The target is a bacterial ribulose-phosphate 3-epimerase.

Target sequence: MIKIAPSLLACDFSRLEEEIRDVEKGGADLLHLDVMDGHYVPNITFGPVIVRAIRKLTKLPLDVHLMITDPEKYTPQFIESGADKITFHIEVKKNPIPLIKKIKLLGSKAGLSLNPETPIESLDGFLNLVDSILVMSVNPGFGGQHFIETSCEKIKHYKEMKEEKSLNFDIEVDGGVTLENAQKLIQSGVNTLIAGTTIFHTKDRKKTIQLLKGTY

Starting nanobody, numbered straight along the chain: QVQLVESGGGLAQAGGSLRLSCAASGRTLSGHNMAWFRQPPGKEREFVAAGSGNGEYTYYADSVKGRFTISRDNAKNTVYLQMNSLKPEDTAVYYCAAEGPLTSGGGRRYGYWGQGTQVTVSS

Structure prediction before any mutation:
Amino acid sequence: MIKIAPSLLACDFSRLEEEIRDVEKGGADLLHLDVMDGHYVPNITFGPVIVRAIRKLTKLPLDVHLMITDPEKYTPQFIESGADKITFHIEVKKNPIPLIKKIKLLGSKAGLSLNPETPIESLDGFLNLVDSILVMSVNPGFGGQHFIETSCEKIKHYKEMKEEKSLNFDIEVDGGVTLENAQKLIQSGVNTLIAGTTIFHTKDRKKTIQLLKGTY
Amino acid sequence: QVQLVESGGGLAQAGGSLRLSCAASGRTLSGHNMAWFRQPPGKEREFVAAGSGNGEYTYYADSVKGRFTISRDNAKNTVYLQMNSLKPEDTAVYYCAAEGPLTSGGGRRYGYWGQGTQVTVSS
Repeated sequence: MIKIAPSLLACDFSRLEEEIRDVEKGGADLLHLDVMDGHYVPNITFGPVIVRAIRKLTKLPLDVHLMITDPEKYTPQFIESGADKITFHIEVKKNPIPLIKKIKLLGSKAGLSLNPETPIESLDGFLNLVDSILVMSVNPGFGGQHFIETSCEKIKHYKEMKEEKSLNFDIEVDGGVTLENAQKLIQSGVNTLIAGTTIFHTKDRKKTIQLLKGTY
Repeated sequence: QVQLVESGGGLAQAGGSLRLSCAASGRTLSGHNMAWFRQPPGKEREFVAAGSGNGEYTYYADSVKGRFTISRDNAKNTVYLQMNSLKPEDTAVYYCAAEGPLTSGGGRRYGYWGQGTQVTVSS
């Protein structure tokens, strides 16, 4: 079953509650929360105080994507604030295993992400330890980028490894997800489509969510 | 059905010690992460300590590090929290939590919770 995770970065934060309720009623399966520190990526978004506010507004799972240089330092605060899953980048942790285990001990699901230029095999040794992987299909930190087509090769690789090793991690994609490419991504093996402007900048969020799932 | 039952709470003096126990029934604790949380009066529930199912990793909140020790006895299907050098701010209801059930795509890892045991530390 395909899951849709609206990226709240694209919502109207002056109307945050209404935006969340609209996508929740529209059939969103979880919310994707992009955390940026201005150092790992050249943008600053929000921290634990905003995640805590969002937690009070919804019971949907909160998927916190840490695009920060020191995820180990800040992970406890995000989990305390209501994160259900913490995803961090392989590029910032040479050995991700201790942080994966810490996330799990703190009660969160753990995910690993990789950037478009990061070699596909960089996650292979950790697939049995994570609950999800996130394939970035744009460079993180900037909105409005176009989908990077080589991301489908990564998705197919991880689907094959998941099947060969009988693993249970979810495969997620983020960046440039549109109605036009969603079915190709699903066919490549993705389990969760993360989409921002595609969902929030439409008149009918429910229809768009259903079209992304392929159930309209 | 998985049940977790905490015991060992009560009244202690500052500087004293208590040992909390969490007995599990309905499945074995072996191989599963276990944790202690607490809810101080008028505050949200907060993380205290956790231990991995294989015994390799433990993690403690900064406020209790060096004073509290999580341990387990798989033969008794029980998790413990040894609480030393108690402070008045350790006053809370303490909850035992167990990993599971893990669902795809959402939800937290600690899905089984006890009813809690009161710890009160007087100055």

All structures and binding effects here are computed predictions, presumably reasonable guesses, and none is measured.

The first mutant makes two substitutions in the binder's CDR3, Thr103→Asp and Gly105→Ser. The original residues hydrogen-bond through their backbones to target Lys109 and Asp170, respectively. Against the starting design, the pair is predicted to make a better binder, and it becomes the current lead. Asp103 keeps the backbone bond, while Ser105 gives up Asp170 and only brushes target Lys3 and Lys109. An acid near a lysine may help, but neither substitution can be credited alone.

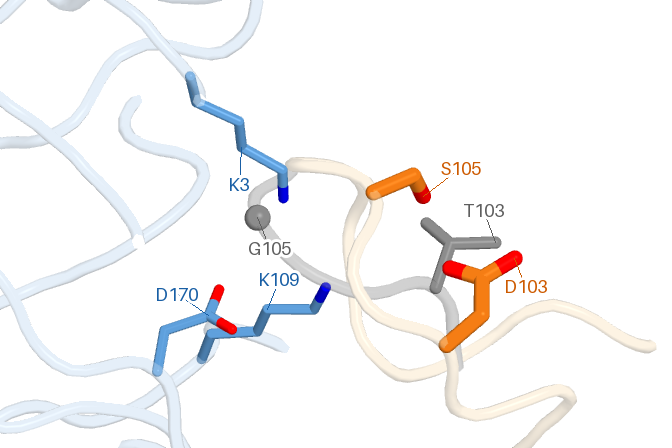
Thr103→Asp and Gly105→Ser, with old side chains in gray, new ones in orange, and target Lys3, Lys109 and Asp170 in blue. In every panel, a dashed line is a polar contact in that particular model; the text counts only contacts that most of the models share.

Next come Ala50→Gln in CDR2 and Tyr110→Arg in CDR3. Both old residues rest against target Leu105, at the end of a helix, and Tyr110 also hydrogen-bonds to that leucine's backbone and contacts target Gly107. Set against the current lead, this mutant is a far weaker binder in the prediction. It cannot be placed reliably on the target, so there are no new contacts to read. Crowding at position 50 or loss of the aromatic ring could each spoil the fit around the leucine.

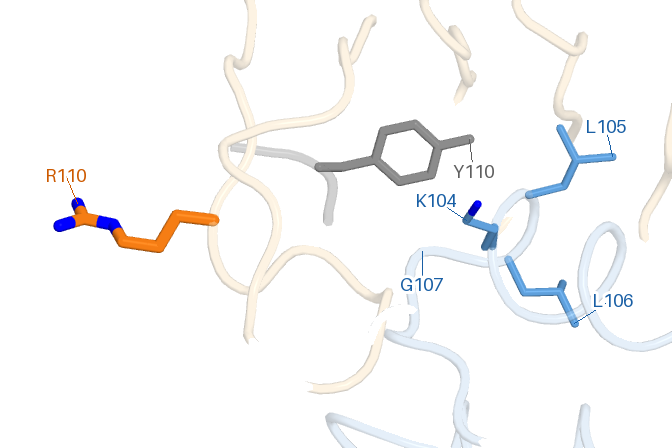
Tyr110→Arg, overlaid on the earlier design's pose, with target Lys104, Leu105, Leu106 and Gly107.

Gly51→Tyr and Ser52→Asp change two CDR2 residues that only graze target Leu105. Given these substitutions, the model expects essentially unaltered binding, and the current lead stays. Both new residues still skim the leucine, and Asp52 also lightly touches target Lys101. Elsewhere, a salt bridge from binder Glu44 to target Arg52 disappears. These peripheral positions seem able to take larger side chains without making much use of them.

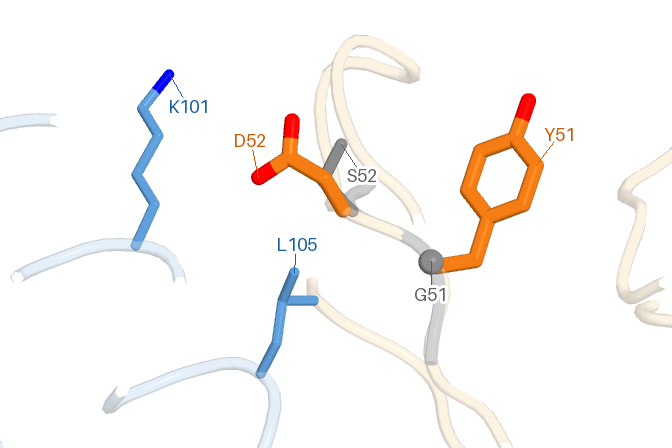
Gly51→Tyr and Ser52→Asp beside target Lys101 and Leu105.

Tyr59→Glu and Tyr110→Asn replace two binder tyrosines. The first lies against target Lys102 and Leu106, the second against target Leu105 and Gly107. The change is predicted to leave a much poorer binder than the current lead, and no dependable binding pose emerges. Small polar or charged groups probably cover the target's leucines poorly compared with aromatic rings, even with a lysine nearby to attract the glutamate.

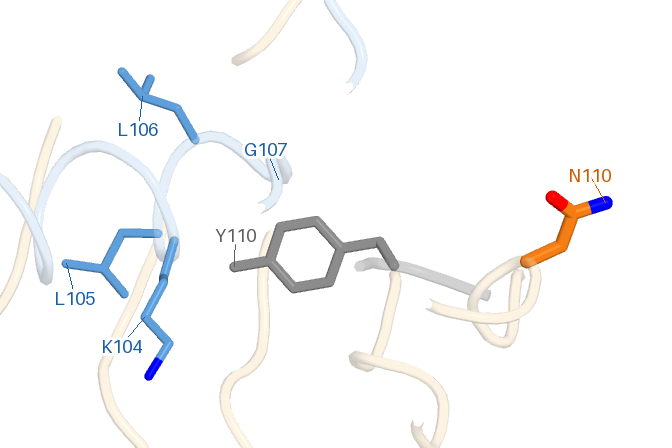
Tyr110→Asn, superimposed on the earlier design's pose, with target Lys104 through Gly107.

Asp103→Gly and Arg108→Lys both fall in CDR3. Asp103 has its backbone bond to target Lys109, while Arg108 forms a salt bridge with target Asp84 and hydrogen-bonds to the backbones of target Ile79 and Ala83. This mutant is modelled as a weaker binder than the current lead. Lys108 retains Asp84 and Ala83 but loses Ile79, and Gly103 makes no lasting contact. Binder Arg109 also stops packing against target Ser108 and Lys109, though it gains a hydrogen bond to the serine's backbone. Lysine preserves the charge but not arginine's spread of hydrogen-bond donors, which may matter here, as may the extra flexibility of glycine.

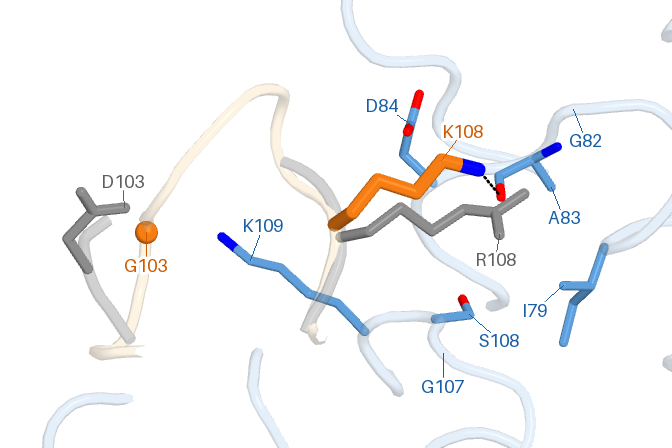
Asp103→Gly and Arg108→Lys, with target residues including Ile79, Ala83, Asp84 and Lys109.

Arg108→Tyr and Arg109→Thr take on the binder's adjacent arginines together. While Arg108 holds target Asp84, Arg109 bridges to target Asp131, lies along target Lys104, Gly107, Ser108 and Lys109, and pairs backbone to backbone with that glycine. With these substitutions, binding is expected to diminish. Tyr108 hardly reaches Asp131, and Thr109 contacts only Lys109. That target lysine gains a salt bridge from binder Asp103 and a hydrogen bond from binder Ser105, apparently too little to replace what the arginines supply.

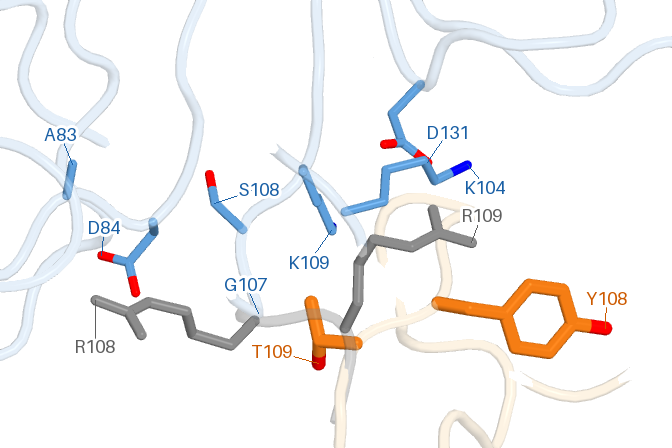
Arg108→Tyr and Arg109→Thr, with target residues including Asp84, Lys104, Lys109 and Asp131.

Another mutant combines Ser105→Asp with Arg109→Gly. Ser105 sits loosely by target Lys3 and Lys109, whereas Arg109 spans the target's Gly107 loop and reaches Asp131. Against the current lead, the predicted result is a far poorer binder. Asp105 forms a salt bridge with Lys3, but Gly109 has no persistent contact, and the bridge from binder Glu44 to target Arg52 is lost. A new ion pair at the edge probably cannot pay for an arginine that provides packing as well as charge.

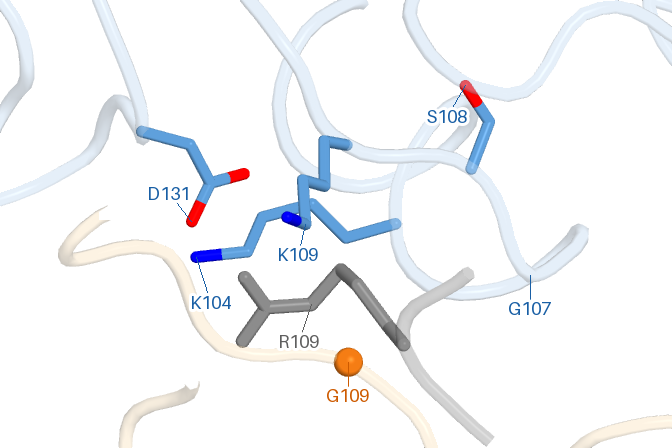
Arg109→Gly, with target Lys104, Gly107, Ser108, Lys109 and Asp131.

Gly106→Phe and Arg109→Lys alter a binder glycine that lightly touches target Lys3, Pro61, Asp84 and Lys109, along with the arginine paired with target Asp131. Set against the current lead, this mutant is computed to bind much more weakly. Phe106 settles against Pro61 and Asp84, and the binder's basic residues trade partners. Its new Lys109 bridges to Asp84, close to the like charge of target Arg55, while its Arg108 moves to Asp131, near target Lys104, and abandons the backbones of target Ile79 and Ala83. Either substitution could drive the swap, which suggests that the placement of these charges matters as much as their presence.

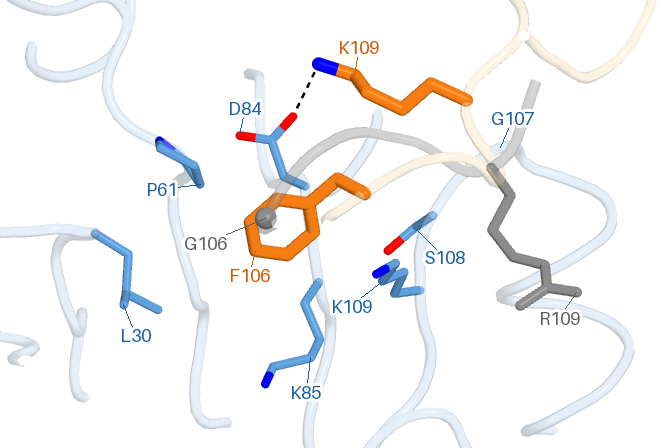
Gly106→Phe and Arg109→Lys, with target residues including Pro61, Asp84 and Lys109.

With Ala50→Ser and Gly107→Asn, the binder changes an alanine that rests on target Leu105 and a glycine in glancing contact with target Pro61, Asp84 and Lys109. The model expects reduced binding. Ser50 keeps the leucine contact and adds a hydrogen bond to its backbone, and Asn107 fits against Pro61. Binder Glu44 loses its bridge to target Arg52, but that also happens in the neutral Gly51→Tyr, Ser52→Asp mutant, so the contacts do not explain this result well.

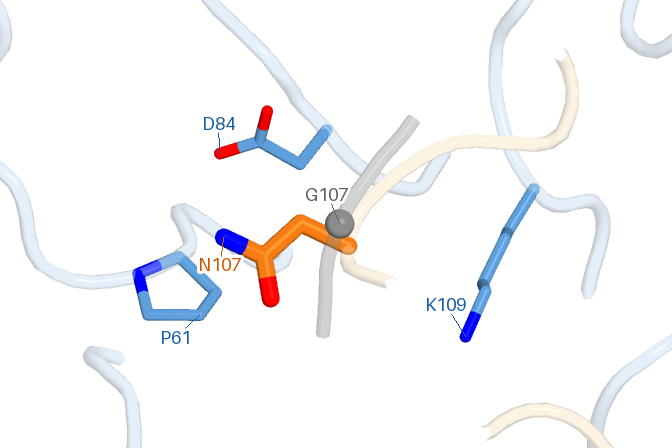
Gly107→Asn in the binder, beside target Pro61, Asp84 and Lys109.

In CDR1, Gly31→Asn and His32→Asp replace residues with no consistent contact with the target. The pair is predicted to give a better binder than the current lead, and it is carried forward alongside Asp103 and Ser105. Neither new residue makes steady contact either, so the interface offers no direct explanation. An effect on loop shape or overall charge is possible.

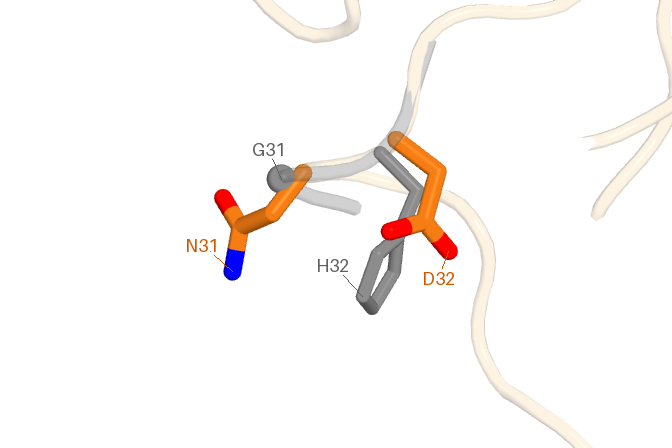
Gly31→Asn and His32→Asp, with no target residue near enough to draw.

Asn33→Ile and Tyr59→Trp both face the target helix, where binder Asn33 contacts Leu105 and binder Tyr59 contacts Lys102 and Leu106. Relative to the current lead, this mutant is a far weaker binder in the model, which finds no convincing way to dock it. Both substitutions add hydrophobic bulk, so shape may count for more than greasiness around these leucines, though the blame cannot be divided.

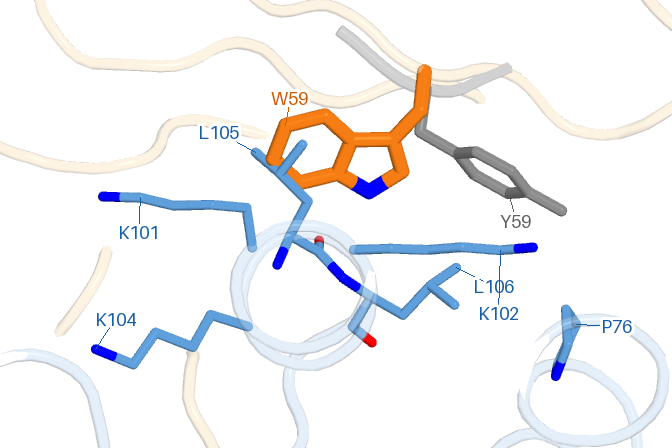
Tyr59→Trp, laid over the earlier design's pose, with target residues including Lys102, Leu105 and Leu106.

Asn33→Pro and Arg108→Gly change the same neighbor of target Leu105, plus the arginine that engages target Ile79, Ala83 and Asp84. Given these substitutions, binding is expected to fall sharply. The binder's position on the target becomes uncertain. Glycine cannot make the arginine's side-chain bonds and proline may distort CDR1, so either could be responsible.

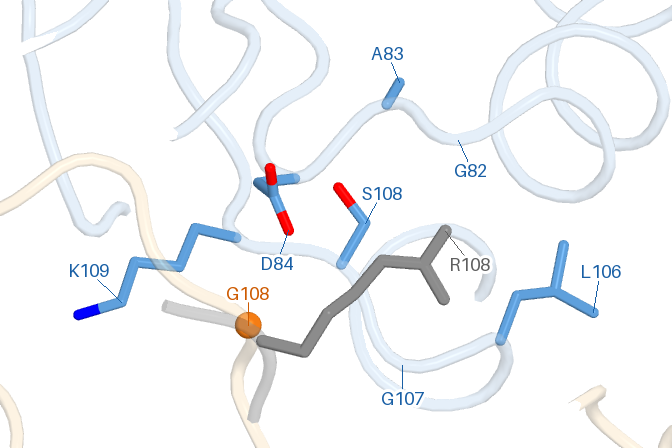
Arg108→Gly, with target residues including Gly82, Ala83 and Asp84.

Ser52→Pro and Thr58→Asp alter CDR2 residues that both just skim target Leu105. Against the current lead, they are predicted to leave a much poorer binder. Neither new residue stays in contact, and binder Arg108 loses its hydrogen bond to the backbone of target Ile79. The lost CDR2 contacts seem too light to account for so large a drop, so the proline or the new charge may be disturbing how the loop sits.

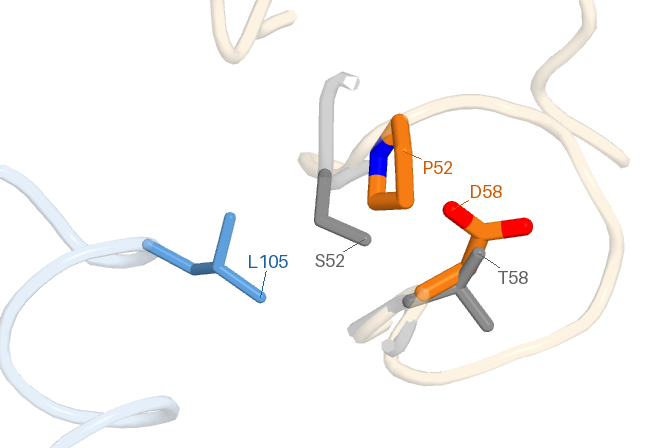
Ser52→Pro and Thr58→Asp around target Leu105.

Tyr59→Met and Arg108→Asp replace the binder's ring against target Lys102 and Leu106 and its partner for target Asp84. This mutant is modelled as far weaker than the current lead, with no trustworthy bound arrangement. In the old pose, Asp108 would face another acid, making repulsion a likely contributor. A flexible methionine may also cover the helix less well than tyrosine does.

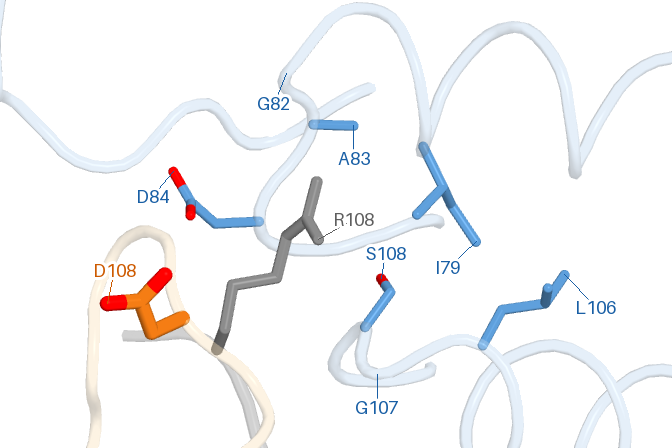
Arg108→Asp, placed on the earlier design's pose, with target residues including Ile79, Ala83 and Asp84.

Ser52→Asp appears again, now with Gly111→Gln in CDR3. Ser52 grazes target Leu105, and Gly111 has no regular target contact. Given this pair, the model expects improved binding, and the mutant becomes the current lead. Asp52 still only grazes the leucine and Gln111 makes no steady contact, but binder Tyr59 now also reaches Leu105, and the backbone of binder Gly107 hydrogen-bonds to target Lys109. The gain may come from a subtle settling of the loops. Since Ser52→Asp is neutral alongside Gly51→Tyr in an earlier background, it cannot take the credit by itself.

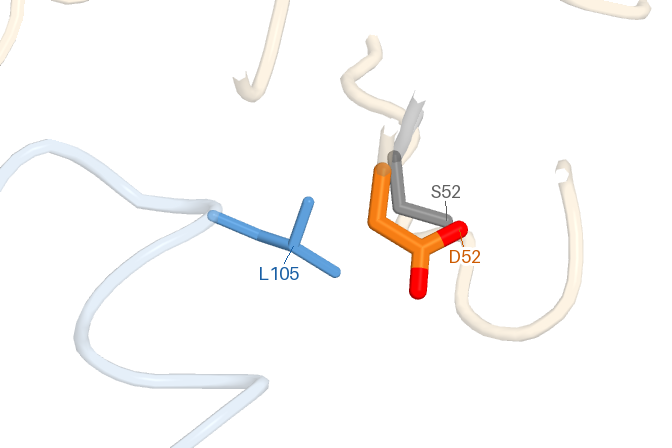
Ser52→Asp next to target Leu105.

That mutant is the best design overall and is predicted to bind far better than the start. It carries Gly31→Asn, His32→Asp, Ser52→Asp, Thr103→Asp, Gly105→Ser and Gly111→Gln.

Final sequence: QVQLVESGGGLAQAGGSLRLSCAASGRTLSNDNMAWFRQPPGKEREFVAAGDGNGEYTYYADSVKGRFTISRDNAKNTVYLQMNSLKPEDTAVYYCAAEGPLDSSGGRRYQYWGQGTQVTVSS

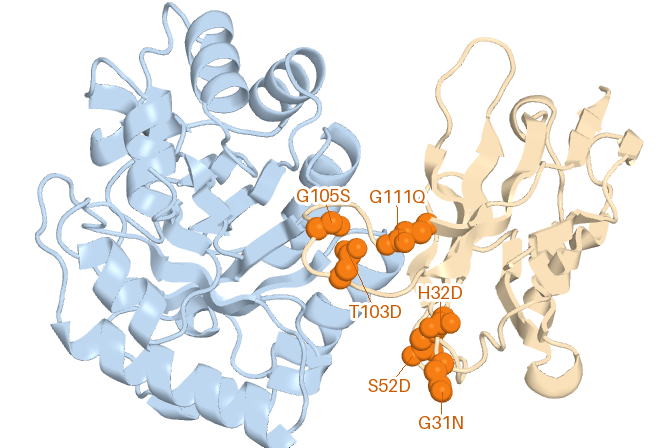
The whole final complex, with the target in pale blue, the binder in pale orange, and side chains that differ from the start as orange spheres.

The predictions favor a binder that holds two neighboring patches on this target. One is the helix end around target Leu105 and Leu106, covered by the binder's aromatic Phe47, Tyr59 and Tyr110 and its compact Asn33 and Ala50, with binder Tyr57 against target Lys101. Phe47 and Tyr57 are never varied, so their role rests on contacts alone. The other patch offers acids and exposed backbone, and it favors arginine at both binder positions 108 and 109. Arg108 engages target Asp84 and the backbones of Ile79 and Ala83, while Arg109 lies along the target's Gly107 loop and pairs with Asp131.

Because the substitutions come in pairs, advice on any single position is tentative. Still, every mutant that changes either arginine, even to lysine, or changes binder Asn33, Ala50, Tyr59 or Tyr110 is predicted to bind worse, as are both that introduce a proline. An added salt bridge or hydrogen bond does not rescue any of them. The predictions favor keeping that core intact and placing polar or acidic side chains at peripheral binder positions such as 31, 32, 52, 103, 105 and 111.